# Pairing a Helical Minibinder with an Exposed Sheet

An exposed beta sheet poses a mixed chemical problem. Its greasy side chains lie beside polar groups that are already well served by water, and a binder that covers those groups has to compensate for the water it displaces. The site considered here, on a DUF3168 domain-containing protein from Burkholderiaceae, combined such strands with a loop and the end of a helix.

The target sequence was: MIQEDLQTLLATVAAGGLSPEQAVQNGAFPYIVYSRMASPVNNVLEGNGNPRINNTHFELSIWGQTYAQAVQTAKLVAQTMQGWTVQNVLLRETDLFEADVRLYRVVQEYSVWHYD

The starting design, a minibinder of 94 residues, was: SGLSAEELRDAVADELEQLLMDVFMAGGGDDPAINRSLNSAARSVDAIVDVVADNPDDPGKHEAAYAAIQRLVDAETDPFFKRNYENVDEILRQ

All structures and binding effects were predicted by computation, and none was measured. Each candidate carried one swap in the binder and was compared with the reference, meaning the best design up to that point.

## The first helix and the face of the sheet

F24S, in the binder's first helix, was disfavored by the calculation. The phenylalanine had rested against target Ile53, Gln87, Trp113, His114 and Tyr115. Serine still touched Trp113 and formed hydrogen bonds to Gln87, but it gave up the rest of the patch. Those bonds probably could not repay the loss of a broad, buried ring, and Phe24 stayed.

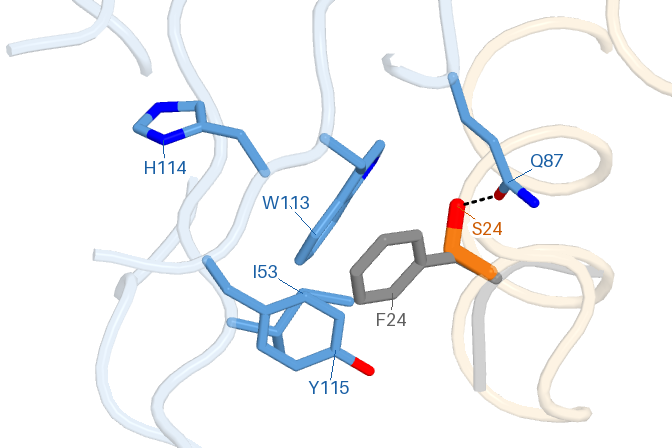
F24S is shown with target Ile53, Gln87, Trp113 and Tyr115, with the old side chain gray, the new one orange and target residues blue. These views use one predicted model apiece and draw its polar contacts as dashes; the text goes by what most predictions agree on, which may be fewer bonds.

M21F made no appreciable difference. Methionine and phenylalanine both leaned on target Trp113, so the ring found no additional partner. The starting design remained the reference.

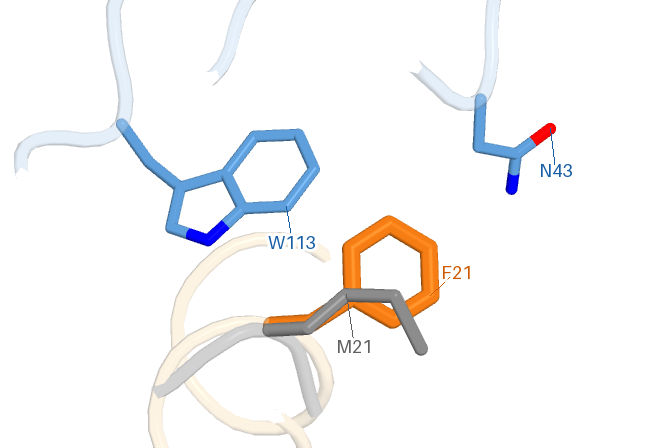
M21F is shown beside target Asn43 and Trp113.

The calculation was also indifferent to M25Y, a turn farther along. Tyrosine kept the methionine's contacts with target Val44 and Ile53 and reached Trp113 as well. Touching more of the target brought no predicted advantage here, and the swap was set aside.

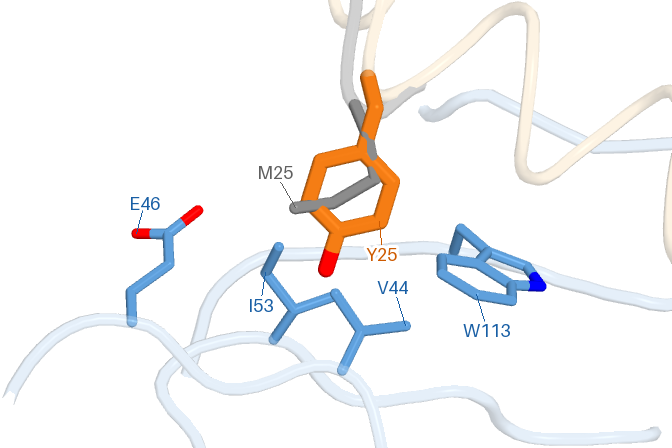
M25Y is shown with target Val44, Ile53 and Trp113.

## The second helix, the strand edge and the loop

In the second helix, R43V was disfavored. The arginine had lain against target Leu90 and hydrogen-bonded to its backbone, whereas valine made no lasting contact with the target. Lost reach was a plausible cause, although valine's branched side chain also suits a helix less well. Arg43 was retained.

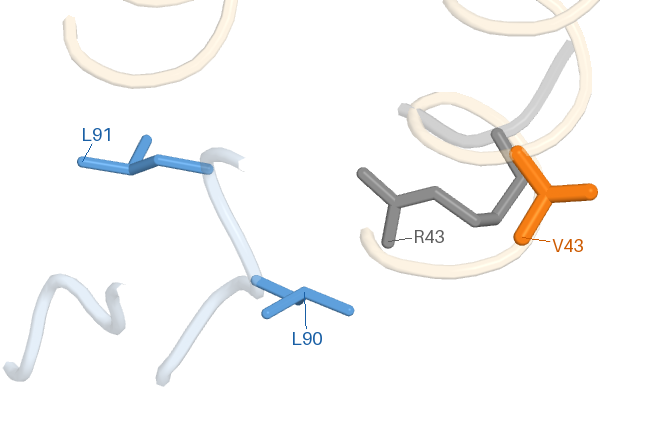
R43V is shown near target Leu90 and Leu91.

The calculation strongly favored D31P, at the start of that helix. Aspartate had only grazed target Thr85, while proline settled against it. Binder Asn35 gained a hydrogen bond to the backbone of target Gln82, and binder Leu38 met target Val89. Meanwhile binder Met25 left target Val44, and binder Asn39 lost its bond to the backbone of target Asn88.

Proline restricts the backbone and often fits a helix's first turn, so it may have steadied this segment while removing a charge beside the target loop. This candidate became the reference.

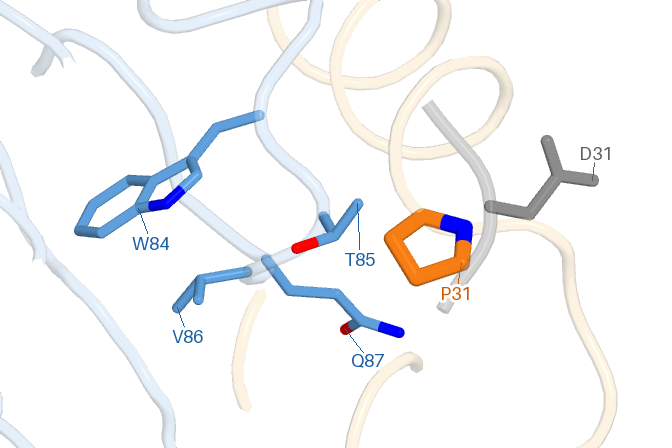
D31P is shown against target Trp84, Thr85, Val86 and Gln87.

## Polar contacts and the end of the target helix

E17N came out level with the new reference. From the first helix, glutamate had hydrogen-bonded to target Asn55, His57, Ser111 and Trp113. The shorter, neutral asparagine kept all of these except His57, suggesting that neither that bond nor the negative charge was essential. Glu17 stayed.

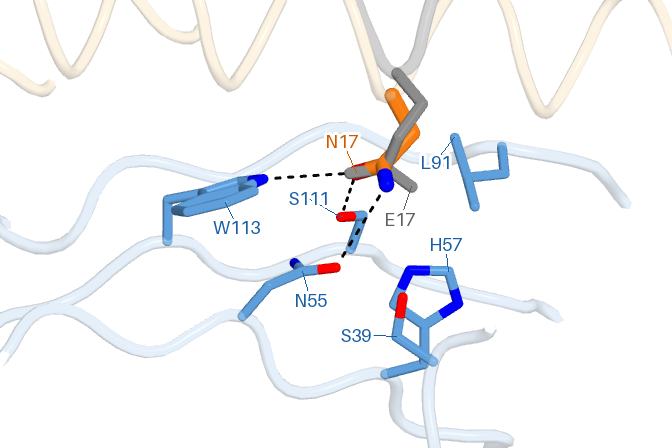
E17N is shown among target Asn55, His57, Ser111 and Trp113.

P32K was strongly disfavored by the calculation. Proline had sat against Gly83, at the end of the target helix, and lysine touched both that residue and target Thr85. However, binder Leu16 and Leu38 lost contact with target Val89, and binder Asn35 lost its bond to the backbone of target Gln82. Exchanging a rigid ring for a flexible, charged chain may have altered how this particular design sat. The swap was dropped.

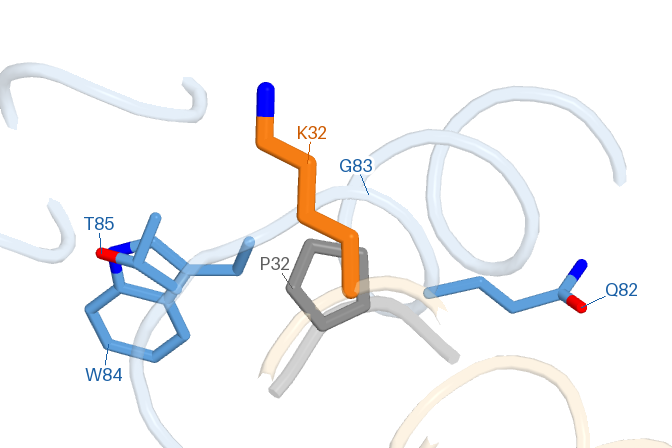
P32K is shown with target Gln82, Gly83 and Thr85.

The calculation disfavored N39Q, farther along the second helix. Asparagine had touched target Gln82 and Val89 and bonded to the backbone of Leu90. Glutamine, longer by a methylene, bonded instead to target Gln82 and the backbone of Ala78. Binder Arg43 also lost its bond to Leu90, though it gained a salt bridge with target Glu93. The shorter amide apparently matched the strand edge better, and it was kept.

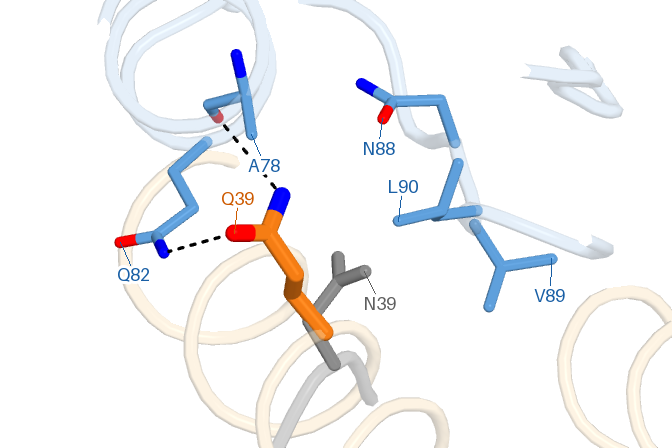
N39Q is shown with target Ala78, Gln82, Val89 and Leu90.

## The surface around target Gln87 and Trp113

L20N, in the first helix, was favored by the calculation. Leucine had nestled among target Gln87, Asn88, Val89, Ser111 and Trp113, with its own backbone bonded to Gln87. Asparagine preserved that bond and the packing against Val89 and Trp113. It also added hydrogen bonds to Gln87 and to both the side chain and backbone of Ser111.

The amide probably satisfied polar groups that leucine could only cover. Although binder Arg43 lost its bond to the backbone of target Leu90, this candidate became the reference, carrying L20N/D31P.

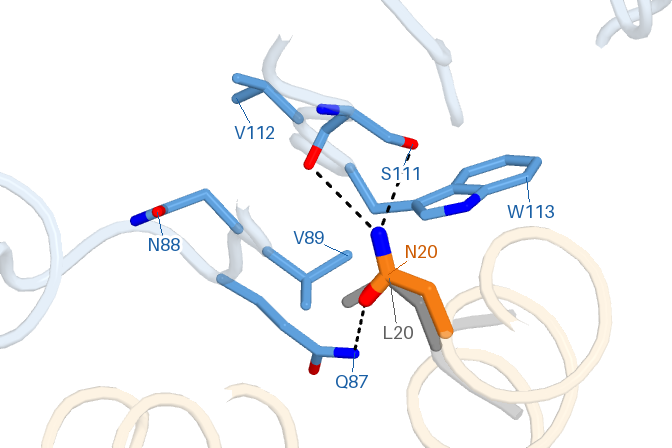
L20N is shown among target Gln87, Val89, Ser111 and Trp113.

F24P was heavily disfavored. The ring's contacts with target Ile53, Gln87, Trp113 and Tyr115 vanished, and proline formed no persistent replacement. Neighboring binder Met25 also let go of Ile53 and Trp113. As with serine, uncovering this patch was a likely cost, and proline may additionally have distorted the helix this far from its first turn. Phe24 remained.

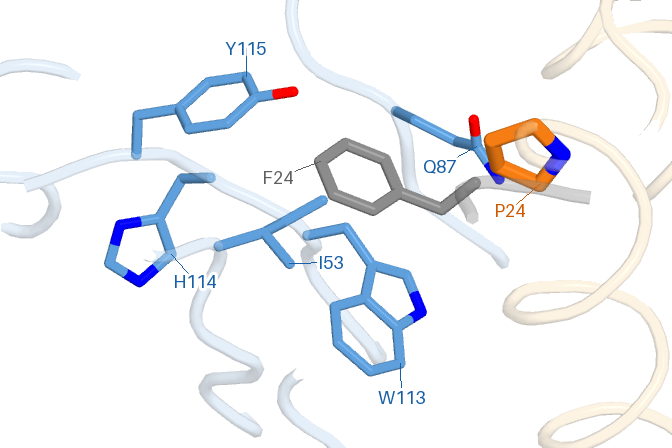
F24P is shown with target Ile53, Gln87, Trp113 and Tyr115.

## The margins of the central patch

P32K, now made on the reference containing Asn20, was roughly neutral. Lysine touched target Gly83, as proline had. Binder Leu16 again lost target Val89, and binder Asn35 its bond to the backbone of target Gln82, but binder Leu38 held its contact this time. The bonds from Asn20 may have made the interface more forgiving, since the same swap had been costly without them. Pro32 was kept.

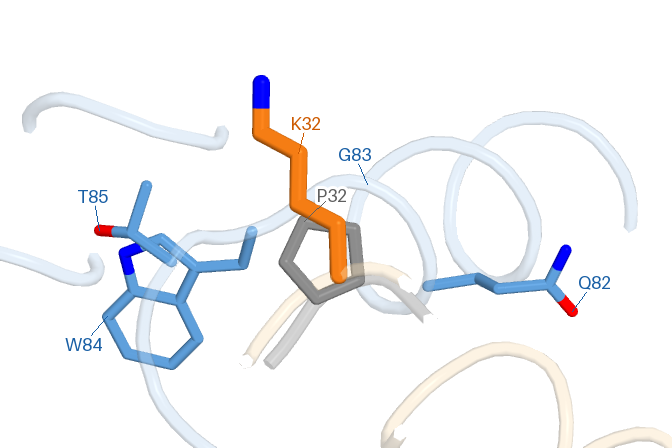
P32K is shown beside target Gln82, Gly83, Trp84 and Thr85.

M21H was neither favored nor disfavored. Histidine lay against target Trp113, just as methionine had. This first-helix position thus accepted a polar ring as well as a greasy chain, and the reference stood.

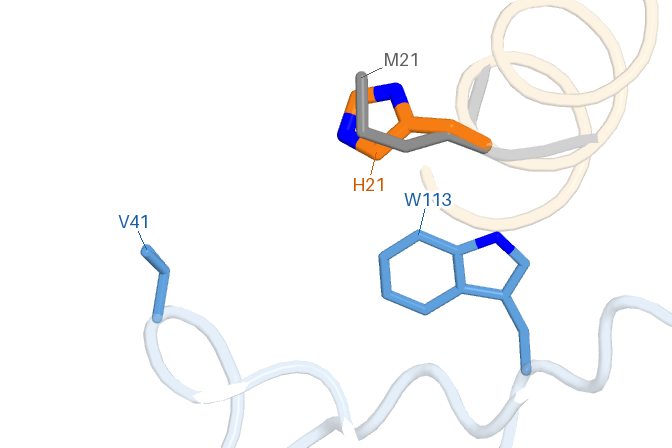
M21H is shown near target Val41 and Trp113.

With V23S, the prediction hardly moved. Both valine and serine merely brushed target Gln87, so the change in polarity probably had little to act on. Elsewhere, binder Arg43 regained target Leu90 while binder Met25 lost target Ile53. The swap was not carried forward.

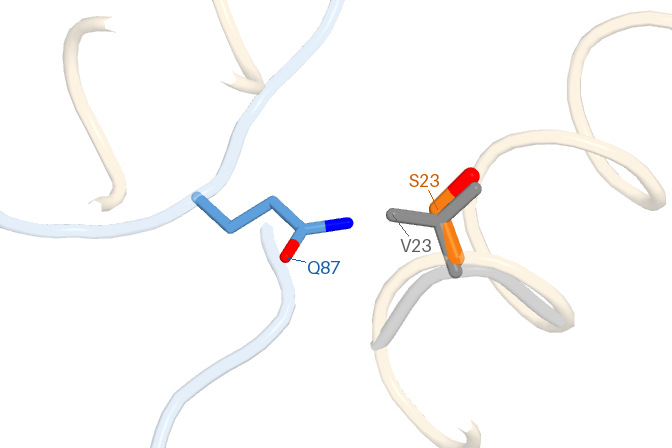
V23S is shown beside target Gln87.

L16V also ended in a tie. The smaller valine reached target Val89 and Leu91, the same strand residues that leucine had covered. Either aliphatic side chain seemed adequate for this greasy spot, and Leu16 stayed.

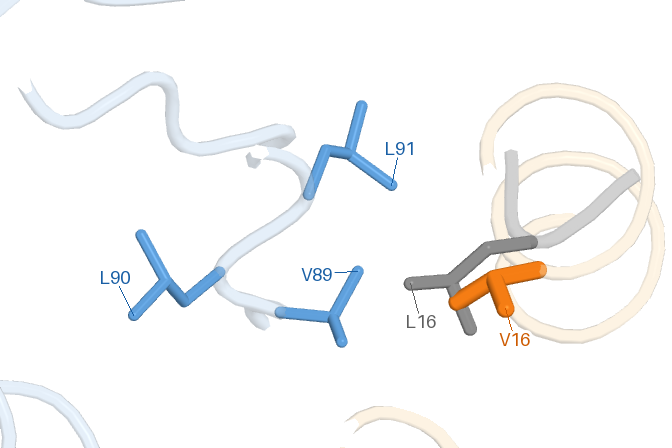
L16V is shown against target Val89, Leu90 and Leu91.

## Target Arg92

The calculation showed no preference over D10A, early in the first helix. Aspartate had formed a salt bridge with target Arg92, and alanine had no stable partner on the target. Ion pairs near water often contribute little because each charge is well solvated when apart, which may explain why this one was dispensable. The reference was unchanged.

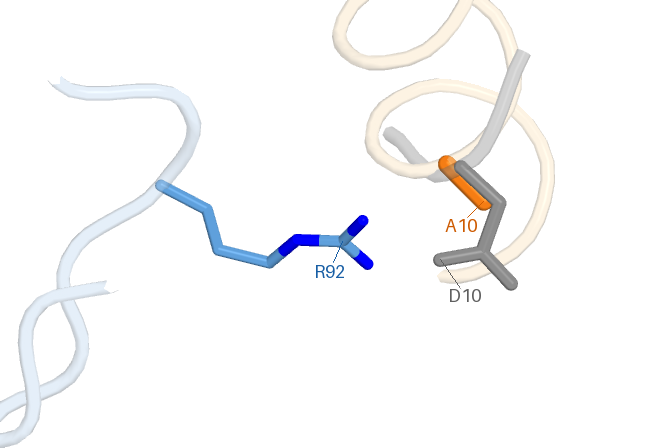
D10A is shown near target Arg92.

D10Y likewise finished about even. Tyrosine replaced the salt bridge with a hydrogen bond and packing against target Arg92, and binder Ala13 came into contact with that arginine too. Acidic, small and aromatic residues had now fared alike, suggesting that little depended on this position. Asp10 was retained.

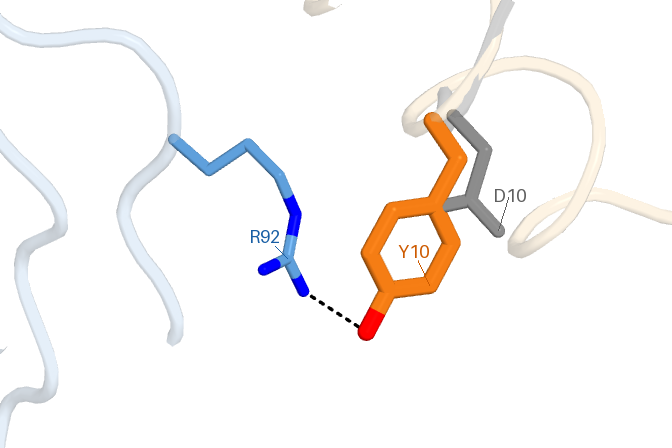
D10Y is shown with target Arg92.

## The loop backbone and the neighboring strands

N35S, in the second helix, left the prediction essentially unchanged. Asparagine had hydrogen-bonded to the backbones of target Gln82, Trp84, Val86 and Asn88, and serine kept only the bond to Asn88. New packing appeared elsewhere, including binder Pro32 against target Thr85, but the contacts did not clearly explain why so much bonding could be spared. Asn35 stayed.

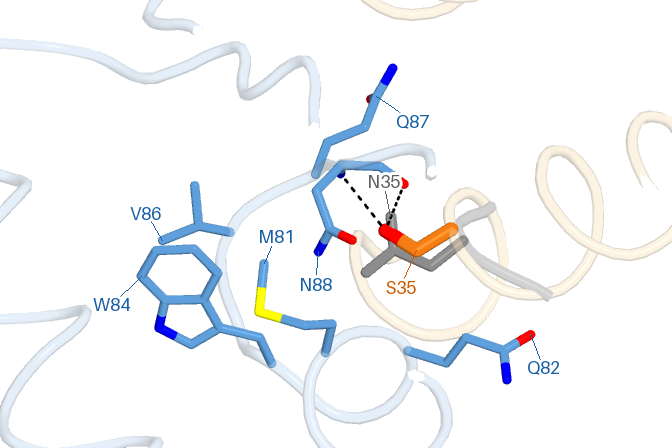
N35S is shown with target Gln82, Trp84, Val86 and Asn88.

For A13Y, in the first helix, the result was a draw. Alanine had scarcely reached target Leu91 and Arg92, whereas tyrosine rested on Arg92. Nearby, binder Glu17 gained contact with Leu91 but lost its hydrogen bond to target Asn55. These changes may have offset one another, and the swap was not adopted.

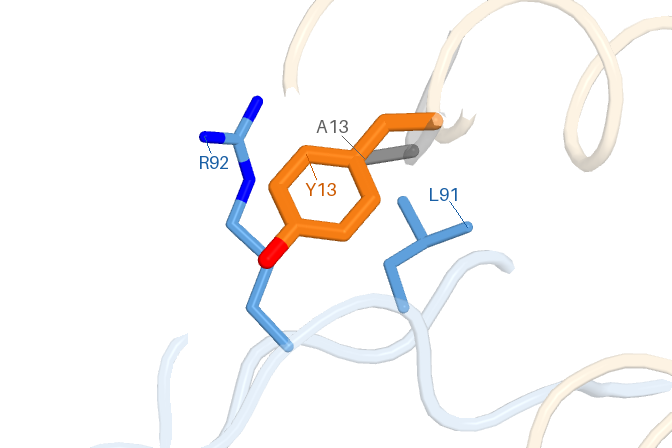
A13Y is shown beside target Leu91 and Arg92.

M21S was on a par with the reference and did not replace it. Serine maintained the methionine's contact with target Trp113 and added a hydrogen bond to it, while binder Leu16 and Pro32 slipped from target Val89 and Gly83, respectively. Every residue tried at position 21 touched the tryptophan, and none stood out.

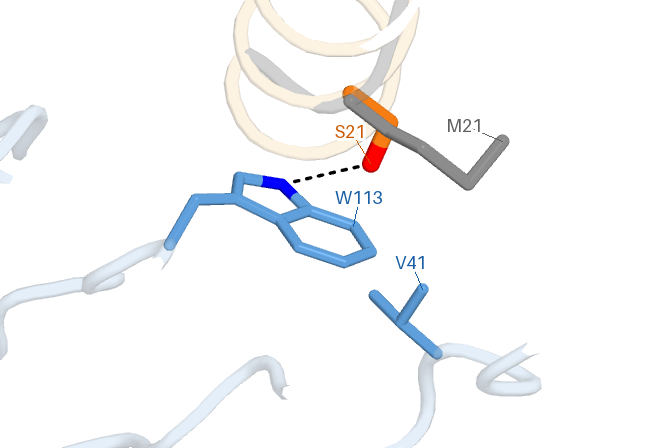
M21S is shown with target Val41 and Trp113.

## The interface as a whole

The best design overall was L20N/D31P. The calculation strongly favored it over the start, and its interface was predicted with confidence.

Its sequence was: SGLSAEELRDAVADELEQLNMDVFMAGGGDPPAINRSLNSAARSVDAIVDVVADNPDDPGKHEAAYAAIQRLVDAETDPFFKRNYENVDEILRQ

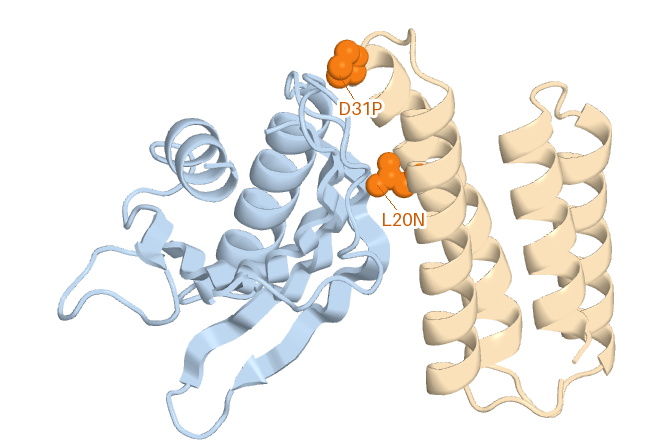
The whole complex is shown with the target pale blue, the binder pale orange and the side chains changed by L20N/D31P as orange spheres.

On the binder's first helix, the predictions favored a large hydrophobic ring at position 24, covering target Ile53, Trp113 and Tyr115. A turn away, at position 20, they preferred a small amide to leucine, with target Gln87 and Ser111 as its hydrogen-bonding partners. Position 16 accepted either aliphatic residue tried, and position 17 either polar one.

On the second helix, they favored proline at position 31 against the target loop, asparagine at 39 to meet the backbone of target Leu90, and arginine over valine at 43, although that arginine's contacts came and went. Proline was the safer choice at 32, where the cost of lysine depended on the rest of the binder.

The swaps tried at binder positions 10, 13, 21, 23, 25 and 35 changed little, even when they added or removed contacts. The predictions argued against serine or proline at 24, a longer amide at 39 and valine at 43. Overall, they favored a binder that covered the aromatic patch, paired the polar groups beside it and began its second helix with a rigid turn.